Target, a cystatin domain-containing protein from Fagaceae: MKAQKYCYYLFLLTLLILPIYATDFGGKPGVRGKHGWKPIKNIKDPYVKGIADFALFESNKRLHFNLLFEGVLRGQTRSSNGTYFRLVVAAKNGAHIRNYRTVVFEQPWADLRKLVYLIAFKKH

Starting nanobody: QVQLVESGGALVQPGGSLRLSCAASGFIFSSSDMRWYRQAPGKEREWVAYIMYDGDETSYEDSVKGRFTISRDDARNTVYLQMNSLKPEDTAVYYCAKKDWVLGGRTSTSWGQGTQVTVSS

Here is the predicted structure of the unmutated complex.
């Protein structure tokens, strides 16, 4: 069953990560330093837009939001048996555009794409 | 109108090498992940290799790791599979593939026509 195989991969990836959340499962500064975040060279690449679209779709589904894509402002990637995308995404929330921080992990050869988080920036 | 055209399949002896090519058109190649699959007679099509759109990540199925190398040339819209140390078990039709993520986290796959690799023993 494909689902059990993907659960196994997700479990392993969770154990190997995630300076992003600073989890207590070994919260290892060395892991963070090993793989560093690299800037995305072309922030307007259609692939990057696809990642942002997925993040907004998943957030809308899980949290009952109605966020509408406006743009990707900046982002970085990190490789760790797959790719983490960390993006700042502008999206319309009702009448106003807000900026959101989001992380998406994908392991495309396993048909895996997962929203790690999406969080609104605080208003000034 | 995605088009993928594989070439380079041949009959080779065990231990030999072969380089497959896949010419792509009808989409933005430099913004697309590319993959190789293979299908041996009587078996399901299986994933072989993956390369990320910007080339920063590659991955391989366990039985080909260390023997096969995927690469891409964005100027020529072409993905390659270098196959070394070929074994009779590598006999299959090889397909390049483009996979698209659709809403809801599903994927849609575009296939080429395939190229036959035969490793005689």
């Amino acid at each position: 069953m494909k689902a059990q195989k993907y659960c196994y991969y997700l479990f392993l990836l969770t154990l190997l990560i995630l300076p992003i959340y600073a989890t207590d499962f070994g919260g290892k500064p060395g892991v963070r330093g090993k793989h560093g975040w690299k800037p995305i060279k072309n922030i307007k690449d259609p692939y990057v837009k696809g990642i942002a679209d997925f993040a907004l779709f998943e957030s809308n589904k899980r949290l009952h939001f109605n966020l509408l894509f406006e743009g990707v402002l900046r982002g970085q990637t990190r490789s760790s048996n797959g790719t983490y995308f960390r993006l700042v995404v502008a999206a319309k929330n009702g009448a106003h555009i807000r900026n959101y921080r989001t992380v998406v992990f994908e392991q495309p050869w396993a048909d895996l794409r997962k929203l790690v988080y999406l969080i609104a920036f605080k208003k000034h | 109108q995605v088009q993928l055209v594989e070439s380079g399949g041949a009959l080779v002896q065990p231990g030999g090498s072969l380089r497959l090519s896949c010419a792509a058109s009808g989409f933005i190649f430099s913004s697309s992940d590319m993959r190789w699959y293979r299908q041996a007679p009587g078996k399901e099509r299986e994933w072989v290799a993956y390369i990320m759109y910007d080339g920063d990540e590659t991955s391989y199925e366990d039985s080909v790791k260390g023997r096969f190398t995927i690469s891409r040339d964005d100027a020529r819209n072409t993905v390659y599979l270098q196959m070394n140390s070929l074994k009779p078990e590598d006999t299959a039709v090889y397909y390049c593939a483009k996979k698209d993520w659709v809403l809801g986290g599903r994927t849609s796959t575009s296939w080429g026509q395939g190229t036959q690799v035969t490793v005689s023993s």

The nanobody began across a helical patch of the target around Y47, a strand surface carrying T83 and F85, and a stretch from P108 to R113 that includes W109 and the acidic D111. Numbering is sequential along each chain and follows no antibody scheme. Nothing was measured in a lab: every structure and outcome here was computed. Each candidate was built on and compared with the best design so far, called the reference.

## Candidate 1: W101H

W101 in the binder's CDR3 lay against target P108, D111, L112 and R113. Here is the call for W101H: predicted binding was far down. No reliable pose emerged, possibly because histidine is too small and polar to cover the surface that the indole ring had covered.

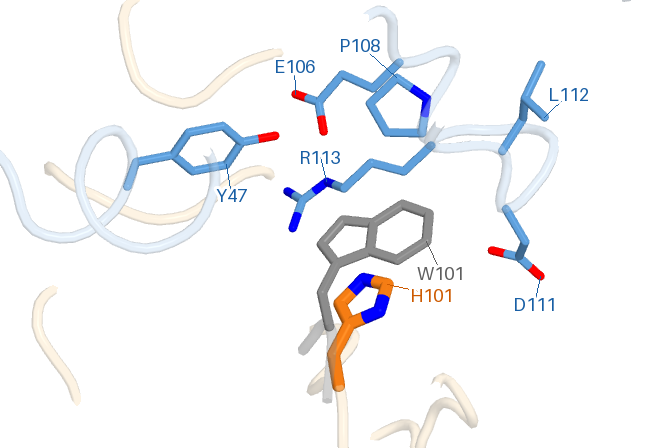
W101H laid onto the reference pose near target P108, D111, L112 and R113, with the old side chain gray, the new one orange and target residues blue. In every panel, a dashed line is a polar contact in that particular model; the discussion ignores those that don't recur across predictions.

## Candidate 2: Y53F

Y53 in CDR2 rested on target D45 and Y47. Consider Y53F, which sharply worsened predicted binding. The nanobody could no longer be placed with confidence. Only the hydroxyl was removed, so it presumably mattered, although the contacts showed no hydrogen bond to explain why.

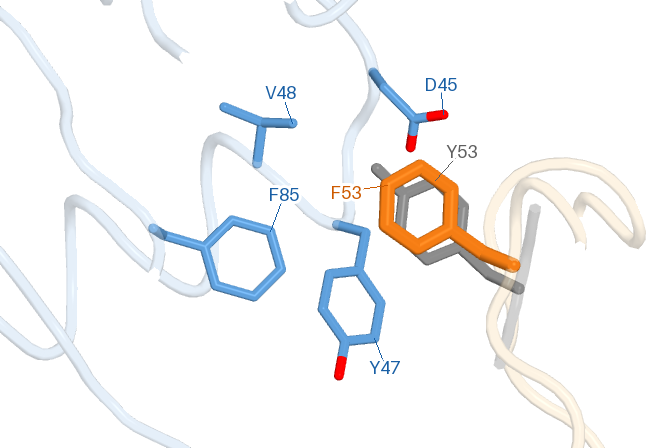
Y53F beside target D45, Y47, V48 and F85.

## Candidate 3: M52Q+K99R

M52 in CDR2 sat against target T83 and F85, while K99 in CDR3 leaned on target D111 and formed a salt bridge with it. For M52Q+K99R, the computed call was better, and this became the reference.

Q52 hydrogen-bonded to T83, and R99 kept the salt bridge. An amide suits a threonine hydroxyl, and arginine pairs well with a carboxylate, so either edit could have supplied the gain.

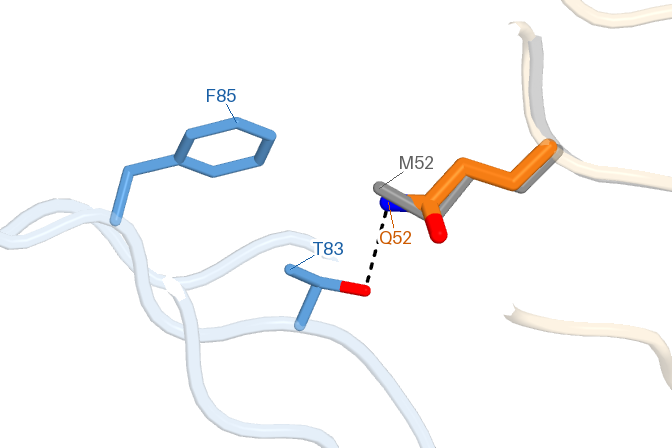
M52Q beside target T83 and F85.

## Candidate 4: S30V+D33S+Y53D+D56G

In CDR1, S30 grazed target D45 and D33 hydrogen-bonded to target Y47. In CDR2, Y53 contacted target D45, Y47 and F85, and D56 formed a salt bridge with target K38. The call for these four edits: predicted binding was far down.

There was no dependable pose to inspect. Replacing an aromatic ring with an acid beside D45 looks unfavorable, but the lost side chains at 33 and 56 could also have contributed.

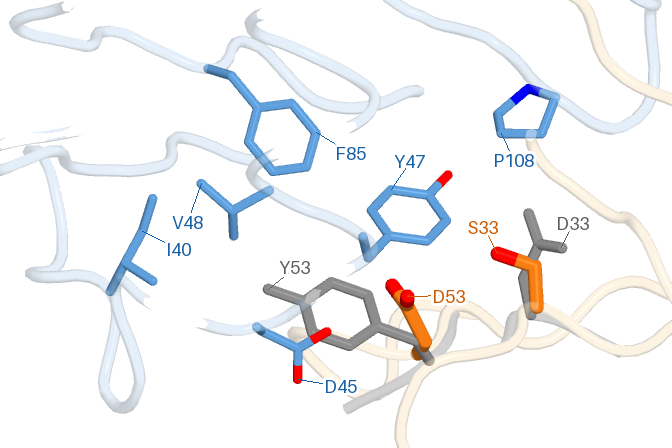
Y53D and D33S laid onto the reference pose near target D45, Y47, F85 and P108.

## Candidate 5: S59I

S59 in CDR2 touched target W109, as binder W47 and Y50 had from the start. Consider S59I, which greatly weakened modelled binding and left the pose uncertain. A hydrophobic residue beside tryptophan can look attractive, but this spot may have had no room for a larger, branched side chain.

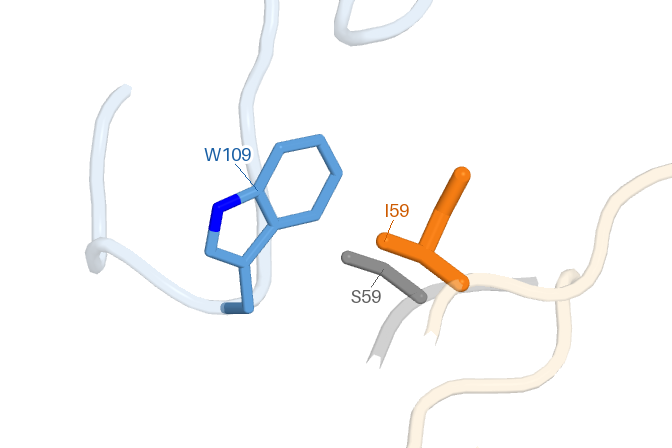
S59I beside target W109.

## Candidate 6: Q52F+D56W

Binder Q52 hydrogen-bonded to target T83, and binder D56 paired with target K38. For Q52F+D56W, the prediction was far worse, with no trustworthy pose. Phenylalanine cannot replace the amide's hydrogen bond, nor tryptophan the salt bridge, and their bulk may also have crowded CDR2.

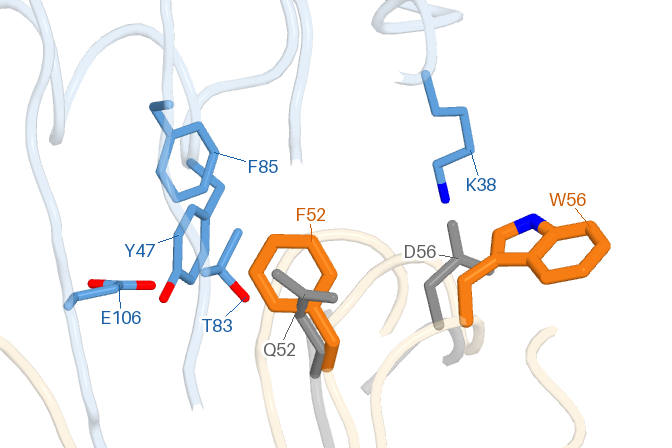
Q52F and D56W near target K38, T83 and F85.

## Candidate 7: D56Y+W101H

Binder D56 held target K38, while binder W101 covered target P108 and D111 through R113. Here is the call for D56Y+W101H: expected binding fell steeply. The complex had no convincing arrangement. W101H had already done similar damage alone, so this said little about tyrosine at 56.

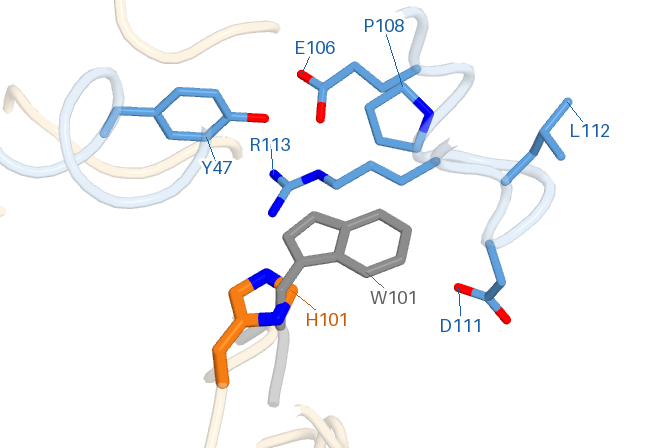
W101H laid onto the reference pose near target P108, D111, L112 and R113.

## Candidate 8: E57Q+V102L+L103R+T107R

E57 in CDR2 hydrogen-bonded to target S79. In CDR3, V102 had no lasting contact, L103 lay on the target's D53 and F57, and T107 just reached target D111. Consider these four edits together, which improved predicted binding. All were carried into the new reference.

Q57 kept the bond to S79 and added packing against target G82 and W109, while R107 formed a salt bridge with D111. Neither L102 nor R103 engaged the target steadily, and binder W101 lost its packing on target P108. The new contacts at 57 and 107 are plausible sources of the gain, though neither edit was tested alone.

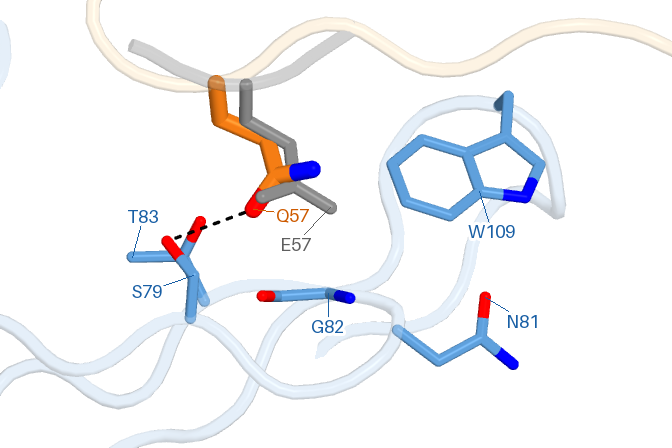
E57Q near target S79, G82 and W109.

## Candidate 9: D33F+W101Y

Binder D33 hydrogen-bonded to target Y47, and binder W101 now rested on target R113. For D33F+W101Y, the computed call was worse.

F33 lay against target Y47 and P108 without the hydrogen bond, and Y101 still touched R113. Target D111 gained a salt bridge with binder R35 and lost the one with binder R107, which bonded to its backbone instead. The missing bond to Y47, the smaller ring at 101 or this rearrangement could each explain the decline.

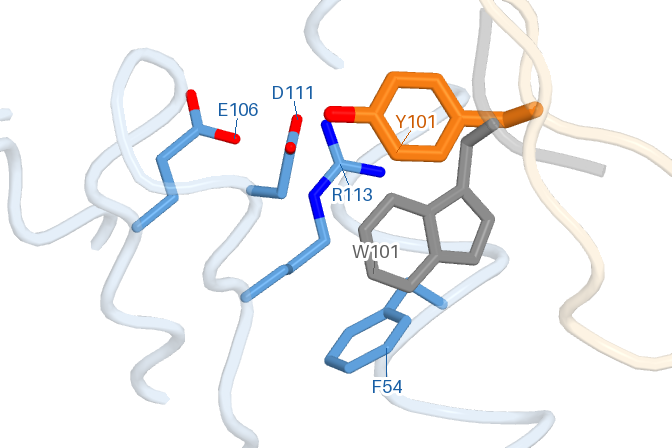
W101Y near target F54, E106, D111 and R113.

## Candidate 10: Y53N

Binder Y53 still lay against target D45 and Y47. The call for Y53N: predicted binding was far down, and no clear pose remained. Asparagine can form hydrogen bonds but lacks tyrosine's reach and flat ring, which suggests that polarity alone was not enough.

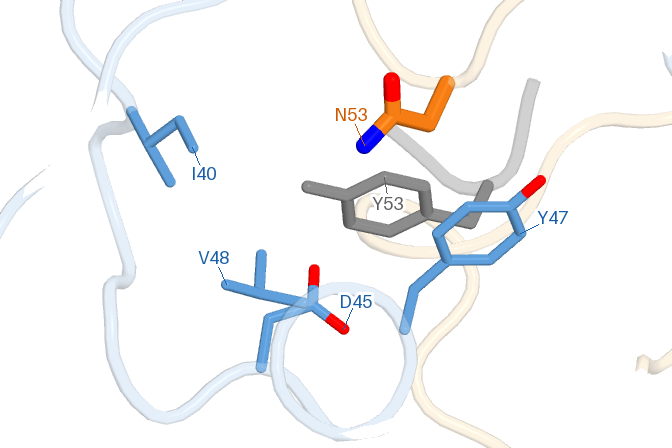
Y53N near target I40, D45, Y47 and V48.

## Candidate 11: Y53M

This edit put methionine in place of the same tyrosine, packed against target D45 and Y47. Consider Y53M, which also made modelled binding much worse. The placement was again unreliable. Together with phenylalanine and asparagine, it suggested that the site favored a ring and a polar tip in one side chain.

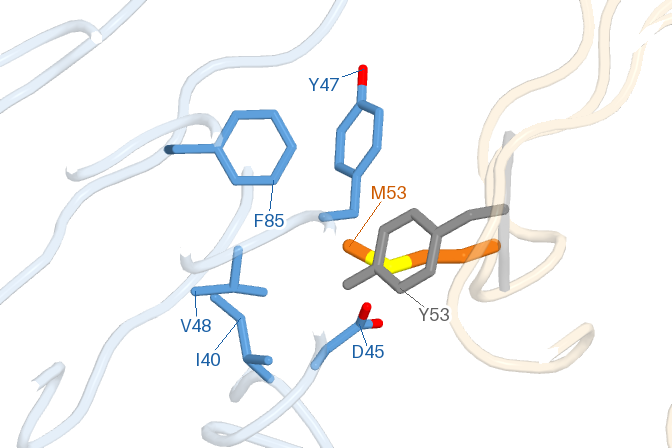
Y53M near target D45, Y47, V48 and F85.

## Candidate 12: S31W+Q52Y

S31 in CDR1 hydrogen-bonded to target D45 and touched P46, while binder Q52 only brushed target T83, F85 and E106 in this reference. For S31W+Q52Y, the prediction was far worse. No pose could be trusted. The large rings may have kept the loops from seating, although their effects could not be separated.

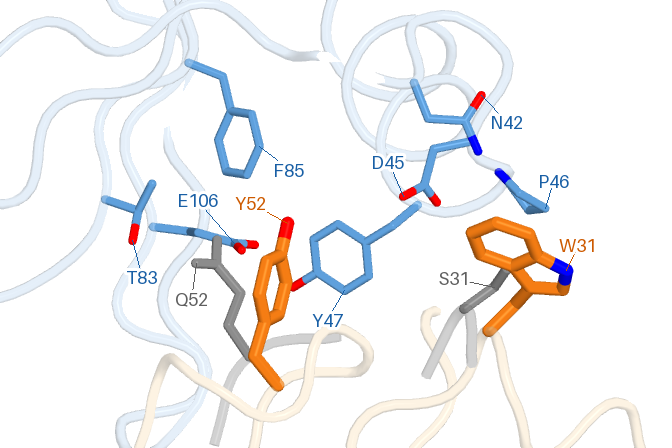
S31W and Q52Y near target D45, P46, T83 and F85.

## Candidate 13: S31Y+Y53V+S59V+W101V

All four original residues touched the target: S31 at D45 and P46, Y53 at D45 and Y47, S59 at W109, and W101 at R113. Here is the call for the set: computed binding dropped heavily.

The binding mode was unresolved. Positions 53, 59 and 101 had each been sensitive to single edits, so several losses probably combined.

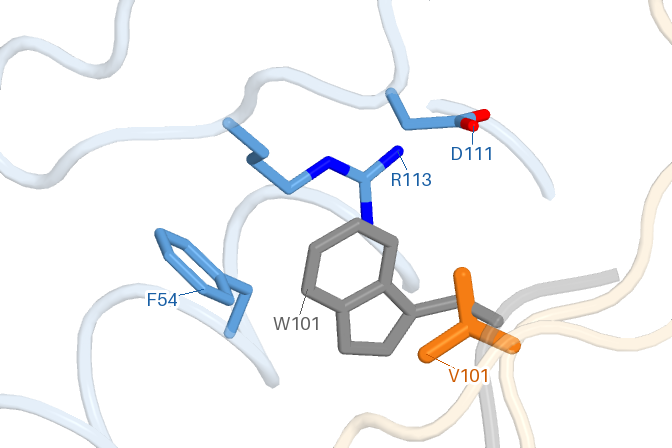
W101V laid onto the reference pose near target F54, D111 and R113.

## Candidate 14: D54N

D54 in CDR2 had no persistent contact with the target. Consider D54N, which improved predicted binding and became the reference.

N54 made no steady contact either, and binder D56 lost its packing against target K38 while keeping the salt bridge. The contacts do not explain the gain. Removing a negative charge may have altered the loop's shape or local electrostatics.

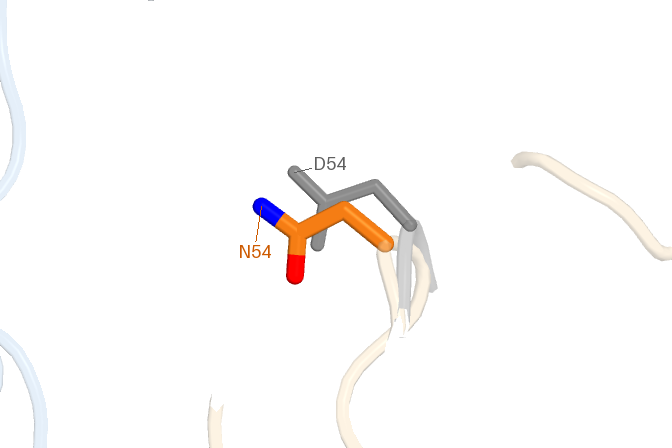
D54N, with no target residue close enough to be drawn.

## Candidate 15: I28V+S31G

In CDR1, I28 skimmed target P46, while S31 touched P46 and hydrogen-bonded to target D45. For I28V+S31G, the modelled call was worse.

V28 kept its faint contact, but G31 only grazed target D45, P46 and Y47. Binder Q57 gained a hydrogen bond to target T83. Loss of serine's bond to D45 is the likelier cause of the decline, though I28V cannot be excluded.

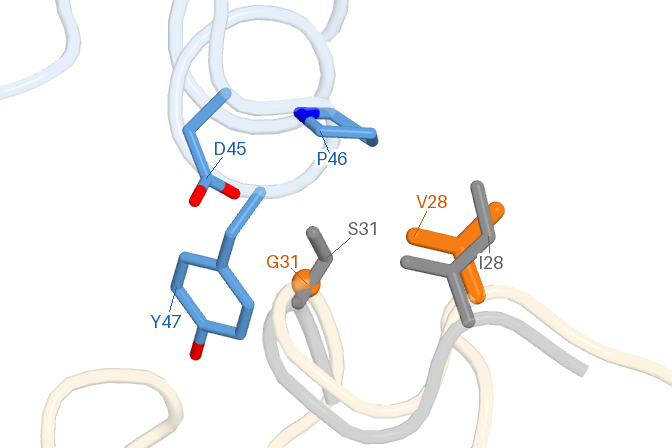
S31G and I28V beside target D45, P46 and Y47.

## Candidate 16: Q52M+R107T

Binder Q52 hydrogen-bonded to target T83, and binder R107 formed a salt bridge with target D111. The call for restoring both starting residues: predicted binding was about flat, so the reference stayed.

M52 settled against target T83 and F85, T107 hardly reached D111, and binder D33 came close to the like charge of target E106. Apparently neither lost interaction was essential in this background, although opposing effects could have cancelled.

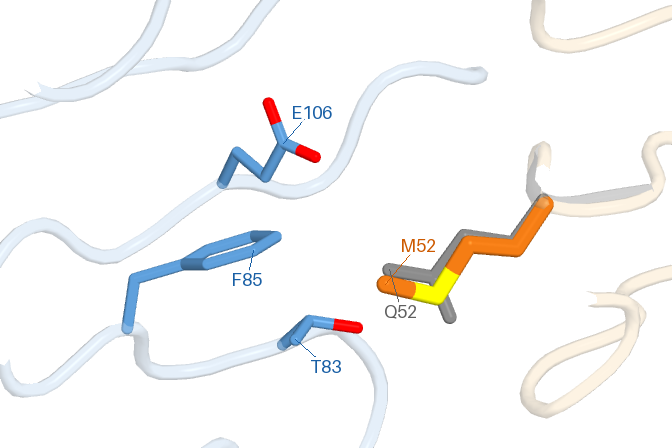
Q52M beside target T83, F85 and E106.

## Candidate 17: D56G+R107G

Binder D56 and R107 formed salt bridges with target K38 and D111, respectively. Consider D56G+R107G, which worsened predicted binding.

Neither glycine held a contact. At target D111, binder R35 gained a salt bridge and R99 gained packing, while binder Q57 left target W109 and bonded to T83. Since the previous candidate tolerated losing R107, D56 may have been the costlier loss, but glycine could also have loosened either loop.

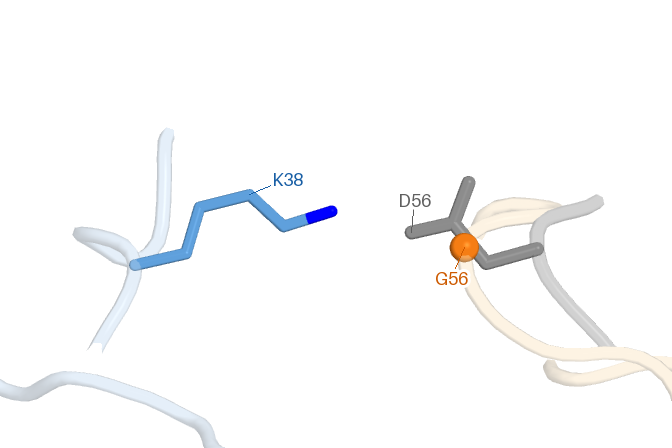
D56G beside target K38.

## The final design and what the target favors

The best design was candidate 14, carrying M52Q+D54N+E57Q+K99R+V102L+L103R+T107R. Its predicted binding was far better than the starting nanobody's, and its interface was modelled with confidence.

Final sequence: QVQLVESGGALVQPGGSLRLSCAASGFIFSSSDMRWYRQAPGKEREWVAYIQYNGDQTSYEDSVKGRFTISRDDARNTVYLQMNSLKPEDTAVYYCAKRDWLRGGRRSTSWGQGTQVTVSS

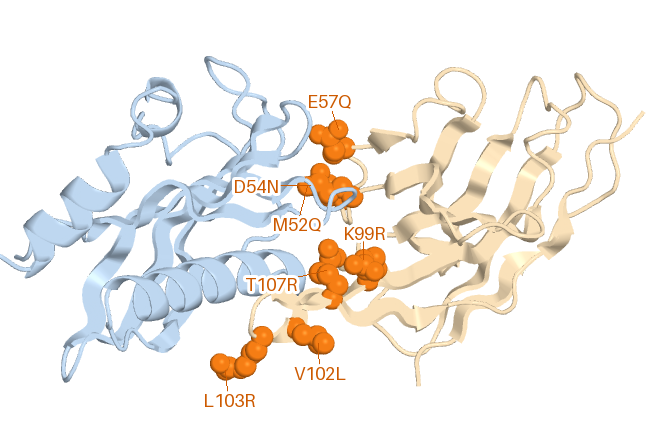
The whole final complex, with the target pale blue, the binder pale orange and side chains that differ from the start as orange spheres.

At target D45 and Y47, the predictions favored tyrosine at binder position 53 over every replacement tried. Combined edits also supported small hydrogen-bonding residues nearby, S31 and D33. Around target W109, they favored a small S59 beside the binder's aromatic W47 and Y50, and along target D111 to R113 they favored the broad ring of W101.

The favored design also matched charges, with binder D56 facing target K38 and binder R99 and R107 facing target D111. Neutral amides suited binder positions 52, 54 and 57, although only D54N was tested alone, and M52 with T107 did about as well.

The predictions argued against shrinking 53 or 101 and against branching at 59. Less certainly, because those edits came in groups, they argued against large aromatics at 31, 33, 52 or 56, and against glycine where a side chain supplied a hydrogen bond or salt bridge.